Interviewer: The target is a DUF3489 domain-containing protein from Roseobacteraceae: MTEQQSQPLKTDHAKPRPSKLAGRTKSGELCKLLSRRSGATVAQLQSKLDWQPHTIRAAISRLRKAGVTIDLDRSGRSPRYRIVSHGADQ

The starting binder is a nanobody: QVQLVESGGGLVQAGGSLRLSCAASGIAFLIYPFAWYRQDPGKQRALVARIAPNGRTTYDDSVKGRFTISRDNAKNTVHLQMNSLKPEDTAVYYCNAVDVLDNSEYWGQGTQVTVSS

Structure prediction before any mutation:
């Protein structure tokens, strides 16, 4: 045990950065949910990721800006987001 | 655990071709932009090509028209087709992926490309 306990003695009050680690873990979960054939509603994403709706919409916006094609299907009772895998002709 | 594993490097004569591959695992491949970088001895890594999740590409001017970056979303692989190779293309080539939600970067181990005259 190579000093895990003694390093907090610096008392910098920095906690682990759970949101950044969770964001990396949550990025994979977000992609998985959006890759389903049915996609996901904001409510489903909120429930699975434990994010607020505005955080979910911001993440989707960042993915779109990075070049991820995400459709919004409004045909059902609630809008559903879905990642579209496409060929180079797009 | 994210892993990027490059392959396809080797020794080739000038004017020849090589195809590099980058196998990605442990990431949500579909949402990651990827890039190839290269590093000459004693220098910093330099961008060669980028590919966005939707397939849009950009290239360093020194390789335009000779190199083609591509991605296969079904196989979770990225490729660099290198044609009309020159001795100045000799370098270690690295695969790079970026998580656009938190800006984390991931790198492979590199694969040596040597172009002899």
């Amino acid at each position: 045990m190579t000093e895990q306990q003694s390093q907090p003695l610096k008392t910098d009050h920095a906690k682990p950065r759970p949101s950044k680690l969770a964001g990396r873990t949550k990025s994979g979960e977000l992609c998985k949910l959006l890759s389903r054939r049915s996609g996901a509603t904001v409510a489903q994403l909120q429930s699975k990721l434990d994010w607020q709706p505005h955080t979910i919409r911001a993440a989707i916006s960042r993915l779109r800006k990075a070049g991820v094609t995400i459709d919004l299907d409004r045909s059902g009772r609630s809008p559903r987001y879905r990642i579209v895998s496409h060929g180079a002709d797009q | 655990q994210v892993q990027l594993v490059e392959s396809g490097g080797g020794l080739v004569q000038a004017g020849g071709s090589l195809r590099l591959s980058c196998a990605a695992s442990g990431i949500a491949f579909l949402i990651y932009p990827f890039a190839w970088y290269r590093q000459d001895p004693g220098k910093q890594r330099a961008l060669v090509a980028r590919i966005a999740p939707n397939g849009r590409t950009t290239y360093d001017d020194s390789v335009k028209g000779r190199f083609t970056i591509s991605r296969d979303n079904a196989k979770n692989t990225v490729h660099l087709q290198m044609n009309s190779l020159k001795p100045e293309d000799t370098a270690v080539y690295y695969c790079n992926a970026v998580d656009v939600l938190d800006n984390s970067e991931y790198w492979g181990q590199g694969t040596q490309v040597t172009v002899s005259s």

Where do they meet?

Designer: Numbering each chain sequentially, the site spans target helices around Cys31 and Leu63 and a loop at Gly67 and Val68. The binder's CDR1 lies against target Cys31, Leu63 and Val68, CDR2 meets the loop, and CDR3 covers the helices. All structures and binding effects here are computed estimates that await experimental testing.

Interviewer: The first step is L30F/D99V/S104Q. In the binder, Leu30 grazes target Cys31, Ser35 and Val68, Asp99 hydrogen-bonds to target Ser27, and Ser104 has no lasting contact. Would you expect these mutations to loosen the hold?

Designer: Yes, the predicted hold loosens greatly, so the start remains our reference, the best design so far. No reliable pose emerges. Valine's side chain cannot keep the hydrogen bond, which may contribute.

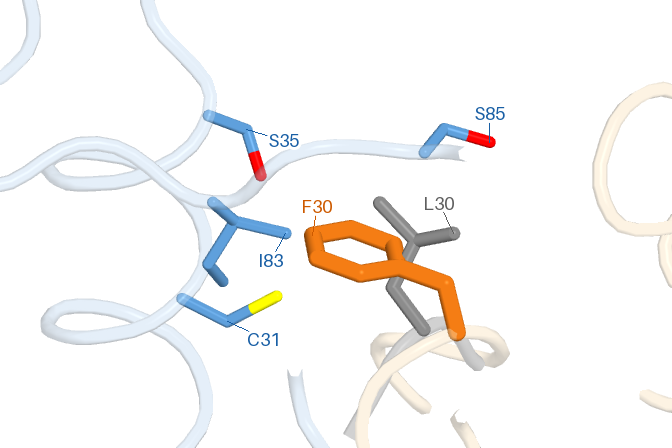
L30F overlaid on the earlier pose near target Cys31 and Ser35, with the old side chain gray, the new orange and target residues blue. These views use one predicted model apiece and draw its polar contacts as dashes; the description keeps to bonds found in a majority of the models.

Interviewer: Binder Ala28 rests against target Cys31. What does A28P do to affinity?

Designer: It raises predicted affinity, making this the reference. Proline touches target Ser27 and Gly28 as well as Cys31. Its ring probably fits the surface that glycine leaves open, and may also stiffen CDR1.

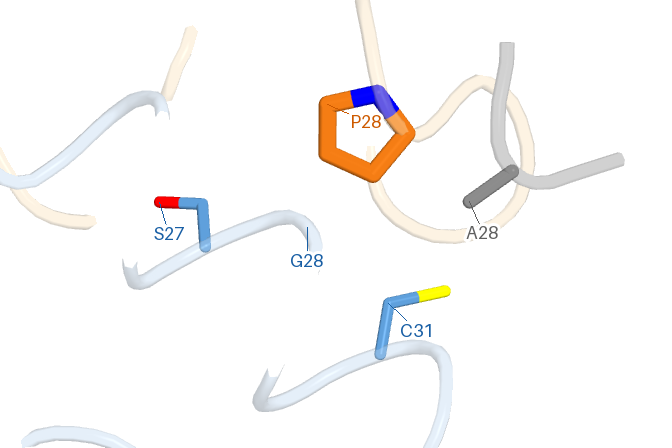
A28P beside target Ser27, Gly28 and Cys31.

Interviewer: Next is P28Q/L30V/P53N. Besides that proline, it replaces Leu30, now against target Cys31 and Ile83, and Pro53, against target Gly67 and Val68. If built, would it beat the reference?

Designer: Probably not; it is predicted to fall far short. Its placement is uncertain. Losing two prolines could cost both packing and loop rigidity, though no mutation can be blamed individually.

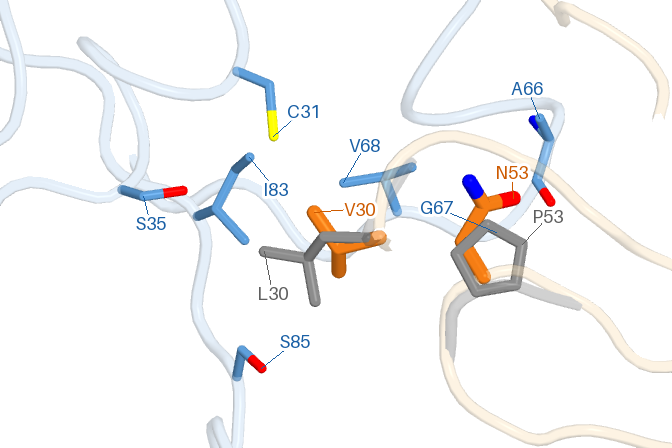
P53N and L30V overlaid on the earlier pose near target Cys31, Gly67 and Val68.

Interviewer: Binder Asn54 hydrogen-bonds to the backbone of target Gly67, Val100 touches target Leu63 and Ala66, and Tyr106 has no regular partner. After N54D/V100E/Y106H, does the binder attach better?

Designer: No, it is predicted to attach far less well, with no dependable pose. New negative charges beside a backbone carbonyl and a nonpolar patch are plausibly unfavorable.

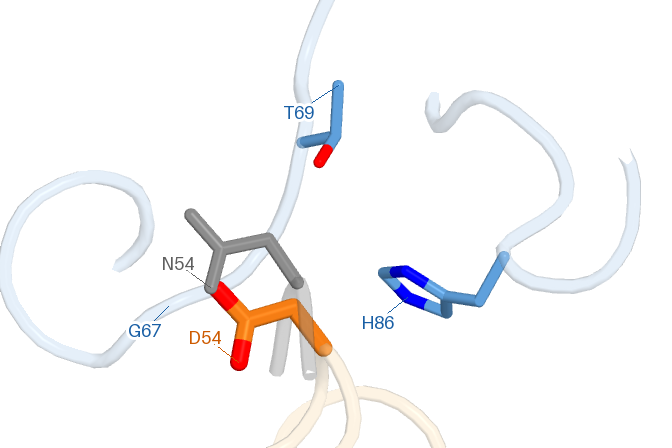
N54D near target Gly67, Thr69 and His86.

Interviewer: T57A/D99E/S104A changes the aspartate bonded to target Ser27 and two residues without stable contacts. Is it predicted to strengthen or weaken binding?

Designer: To strengthen it, so all three join A28P in the reference. The pose shifts, binder Glu99 keeps the hydrogen bond, and binder Val100 gains contact with target Arg62. Neither alanine engages the target. Glutamate's extra reach may allow better seating, but this step does not isolate it.

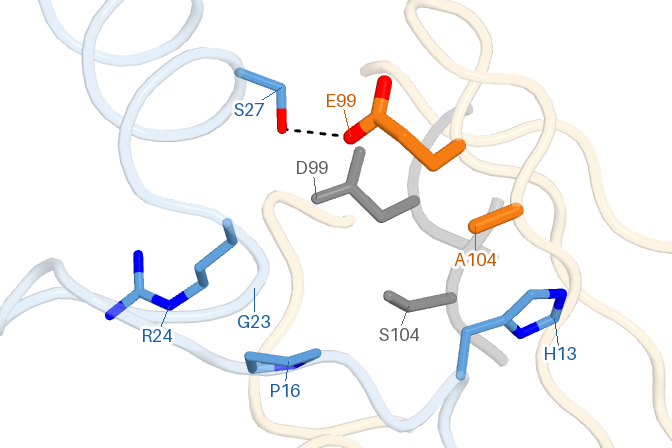
D99E and S104A with target Gly23, Arg24 and Ser27.

Interviewer: Binder Ile31 nestles among target Ser27, Cys31, Leu63 and Val68, Asn54 bonds to target Gly67 and His86, and Tyr106 remains unengaged. Would you expect I31L/N54R/Y106Q to loosen the hold?

Designer: Yes, the modelled hold is much looser, and the binder cannot be placed reliably. Leucine's different branching may fit the hydrophobic patch poorly, or arginine may crowd the target loop.

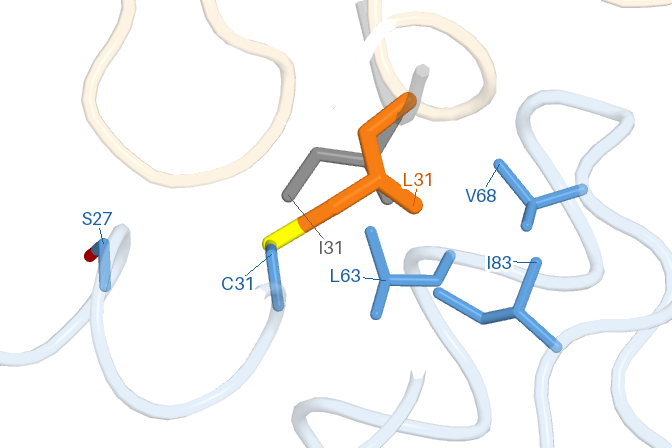
I31L among target Ser27, Cys31, Leu63 and Val68.

Interviewer: Y32V/V98I/D102T replaces three residues with no consistent target contact. What does it do to affinity?

Designer: It raises computed affinity, and all three enter the reference. The binder repositions, with Thr102 just brushing target Ser27 and Arg62 and the other two still making no firm contact. The contacts do not explain the gain; altered loop shape is one possibility.

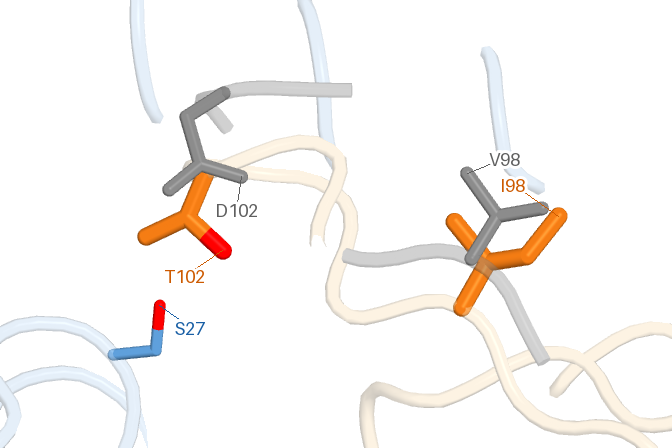
D102T and V98I with target Ser27.

Interviewer: Now P28W/L30V/L101I. Binder Pro28 covers target Ser27, Gly28 and Cys31, while binder Leu30 makes only glancing contacts. Binder Leu101 fits against target Ser27, Ala59, Arg62 and Leu63, its backbone bonding to that arginine. Would this variant outdo the reference?

Designer: Probably not; its predicted binding is far weaker. In a shifted pose, Trp28 touches target Gly28, Cys31 and Lys32, and Val30 disengages. Binder Ile101 loses target Arg62, and binder Val100 no longer packs against it. The changed shapes may pull CDR3 away from that arginine.

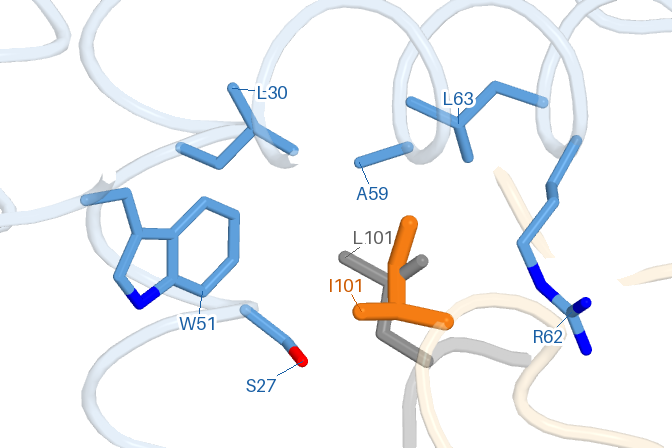
L101I near target Ser27, Ala59, Arg62 and Leu63.

Interviewer: I31P/L101E/N103I replaces the isoleucine and leucine that both touch target Ser27 and Leu63, plus an asparagine skimming target Arg62. Does the binder attach better afterward?

Designer: No, far less well in the prediction, which yields no trustworthy pose. Proline may distort CDR1, while glutamate brings charge to a largely nonpolar contact.

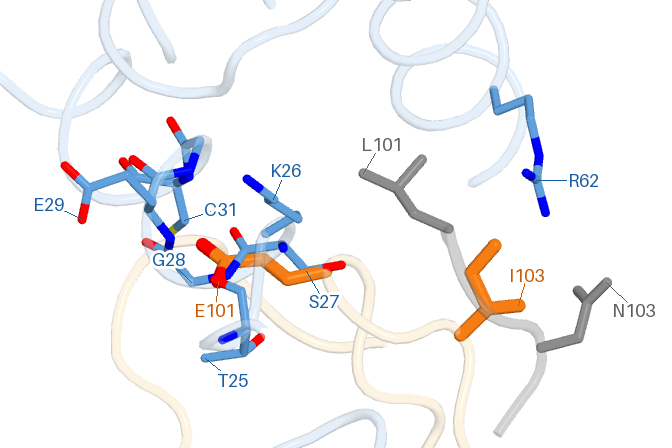
L101E and N103I overlaid on the earlier pose near target Ser27 and Arg62.

Interviewer: P28V/N54Y/Y106I alters the proline over target Gly28, the asparagine bonded to target Gly67 and the unengaged tyrosine. Is binding predicted to strengthen or weaken?

Designer: To weaken sharply. Without a credible pose, I can only suggest that valine loses proline's fit, or that the new tyrosine is too bulky for the target loop.

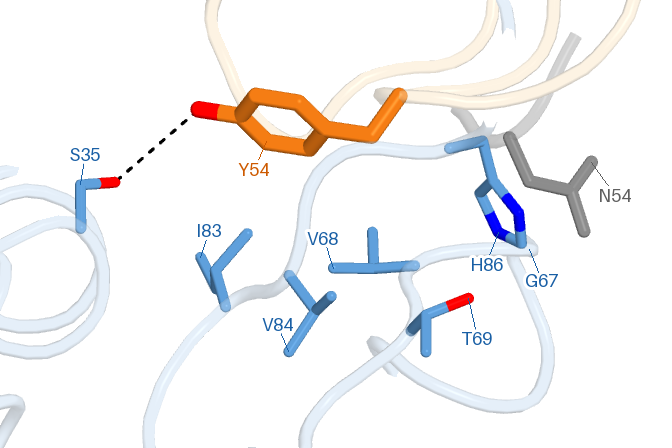
N54Y near target Gly67, Val68, Thr69 and His86.

Interviewer: Take L101E alone, replacing the leucine against target Ser27, Ala59, Arg62 and Leu63. Would you expect a looser hold?

Designer: Yes, a far looser one is predicted. The pose moves, and glutamate forms a salt bridge with target Arg62 but packs only against Ala59. Binder Val100 also loses its backbone bond to that arginine. The charge pair apparently cannot repay the lost hydrophobic packing.

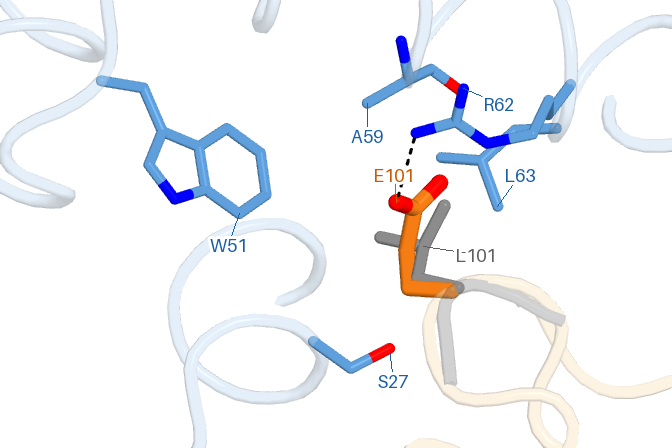
L101E near target Ala59, Arg62 and Leu63, with the old binder overlaid on the new pose.

Interviewer: Binder Ala104 has no persistent target contact. What does reverting it, A104S, do to affinity?

Designer: It leaves predicted affinity about the same, and the reference keeps alanine. Serine finds no partner either, suggesting that S104A contributes little to the earlier gain.

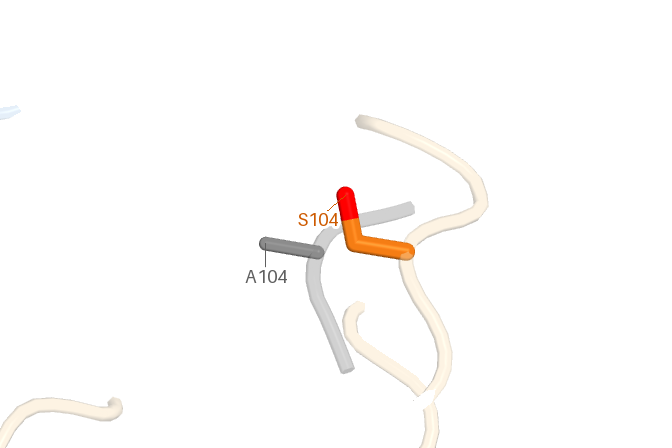
A104S, with no target residue close enough to draw.

Interviewer: P28A/P33T/E99D reverts the proline on target Ser27, Gly28 and Cys31 and the glutamate on Ser27, and changes binder Pro33, which lacks steady contact. If made, would it beat the reference?

Designer: Probably not; it is expected to fall short. Ala28 touches only target Cys31, and Asp99 keeps the hydrogen bond without glutamate's packing. Elsewhere, binder Asn54 loses a bond to target Gly67, and binder Val100 loses target Arg62. The smaller side chains may seat the binder less snugly, though P33T could also matter.

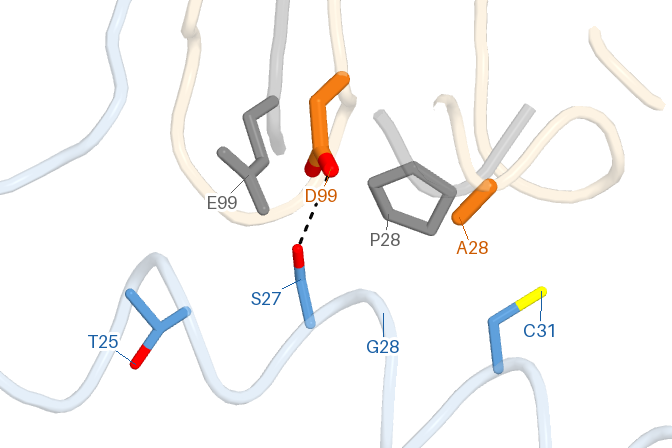
P28A and E99D beside target Ser27, Gly28 and Cys31.

Interviewer: Binder Pro53 leans on target Gly67 and Val68. After P53T, does the binder attach better?

Designer: No, it is modelled to attach much less well. Threonine hydrogen-bonds to the backbone of both residues, but neighboring binder Asn54 loses its bonds and packing with target Gly67. Proline probably holds CDR2 in the shape that asparagine needs.

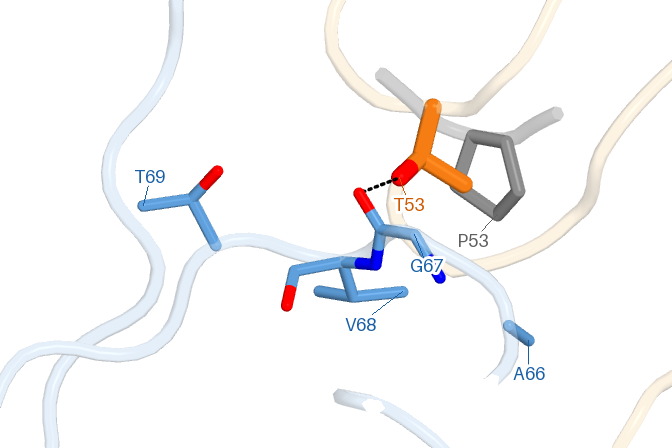
P53T beside target Gly67 and Val68.

Interviewer: In the binder, Leu30 lightly touches target Cys31, Ser35 and Val68, Leu101 sits against the helices by target Arg62, and Glu105 has no stable partner. Is L30T/L101R/E105F predicted to strengthen or weaken binding?

Designer: To weaken it greatly, leaving no convincing pose. Arginine at binder position 101 could disrupt the packing and repel target Arg62, although the other mutations may contribute.

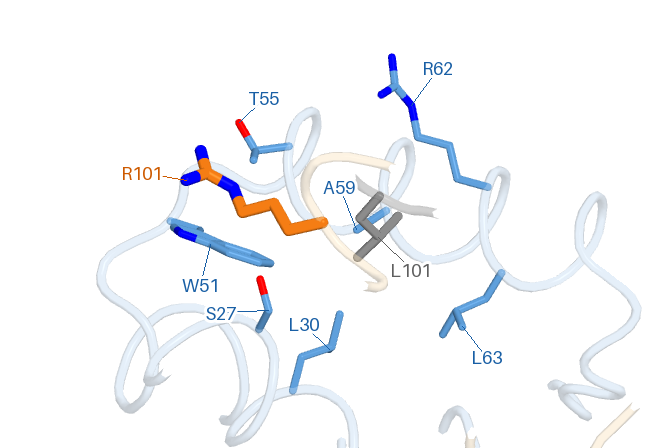
L101R near target Ala59, Arg62 and Leu63.

Interviewer: Binder Val100 touches target Arg62, Leu63 and Ala66, and its backbone bonds to that arginine. Would you expect V100W to loosen the hold?

Designer: Yes, the computed hold loosens greatly. Tryptophan hydrogen-bonds to target Ser27, keeps the backbone bond, and contacts target Leu30, Ala59, Arg62 and Leu63. But the pose shifts, and binder Leu101 leaves target Ala59 and Arg62 for Lys26 and Trp51. The large ring seems to take its neighbor's place.

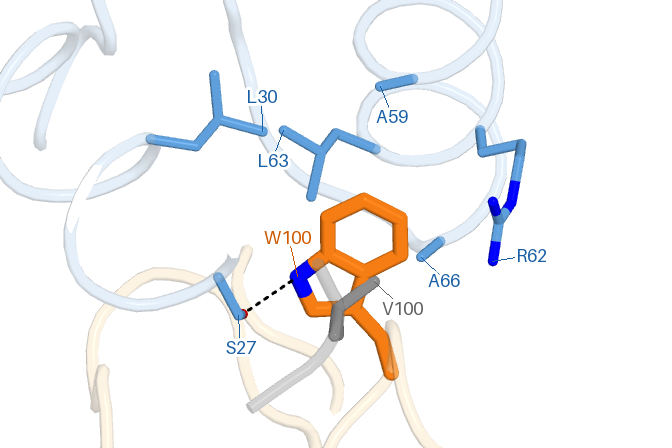
V100W among target Ser27, Leu30, Ala59, Arg62 and Leu63.

Interviewer: Which design comes out best overall?

Designer: The reference from step seven, carrying A28P/Y32V/T57A/V98I/D99E/D102T/S104A. It is predicted to bind far better than the start, with a confidently modelled interface: QVQLVESGGGLVQAGGSLRLSCAASGIPFLIVPFAWYRQDPGKQRALVARIAPNGRATYDDSVKGRFTISRDNAKNTVHLQMNSLKPEDTAVYYCNAIEVLTNAEYWGQGTQVTVSS

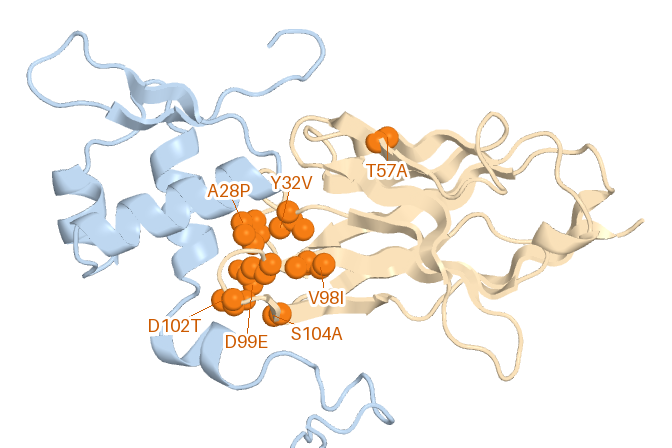
The final complex, with the target pale blue, the binder pale orange and side chains that differ from the start as orange spheres.

Interviewer: What does this target want from a binder?

Designer: The predictions favor compact nonpolar side chains on its helices, supported by hydrogen bonds. In CDR1, that means Pro28 over target Ser27, Gly28 and Cys31, and Ile31 among target Cys31, Leu63 and Val68. In CDR2, Pro53 appears to position Asn54 for bonding to the backbone of target Gly67. In CDR3, they favor a hydrogen-bonding Glu99 at target Ser27, a small hydrophobic Val100, and Leu101 against target Ala59 and Leu63, with the backbones of the latter two binder residues bonding to target Arg62. The evidence is firmest at binder positions 28, 53, 100 and 101, each of which is mutated alone.

The predictions argue against charge at binder position 101, a bulky ring at 100, and giving up either interface proline. A new salt bridge or hydrogen bond is a poor trade here when it comes at the cost of a neighbor's contacts.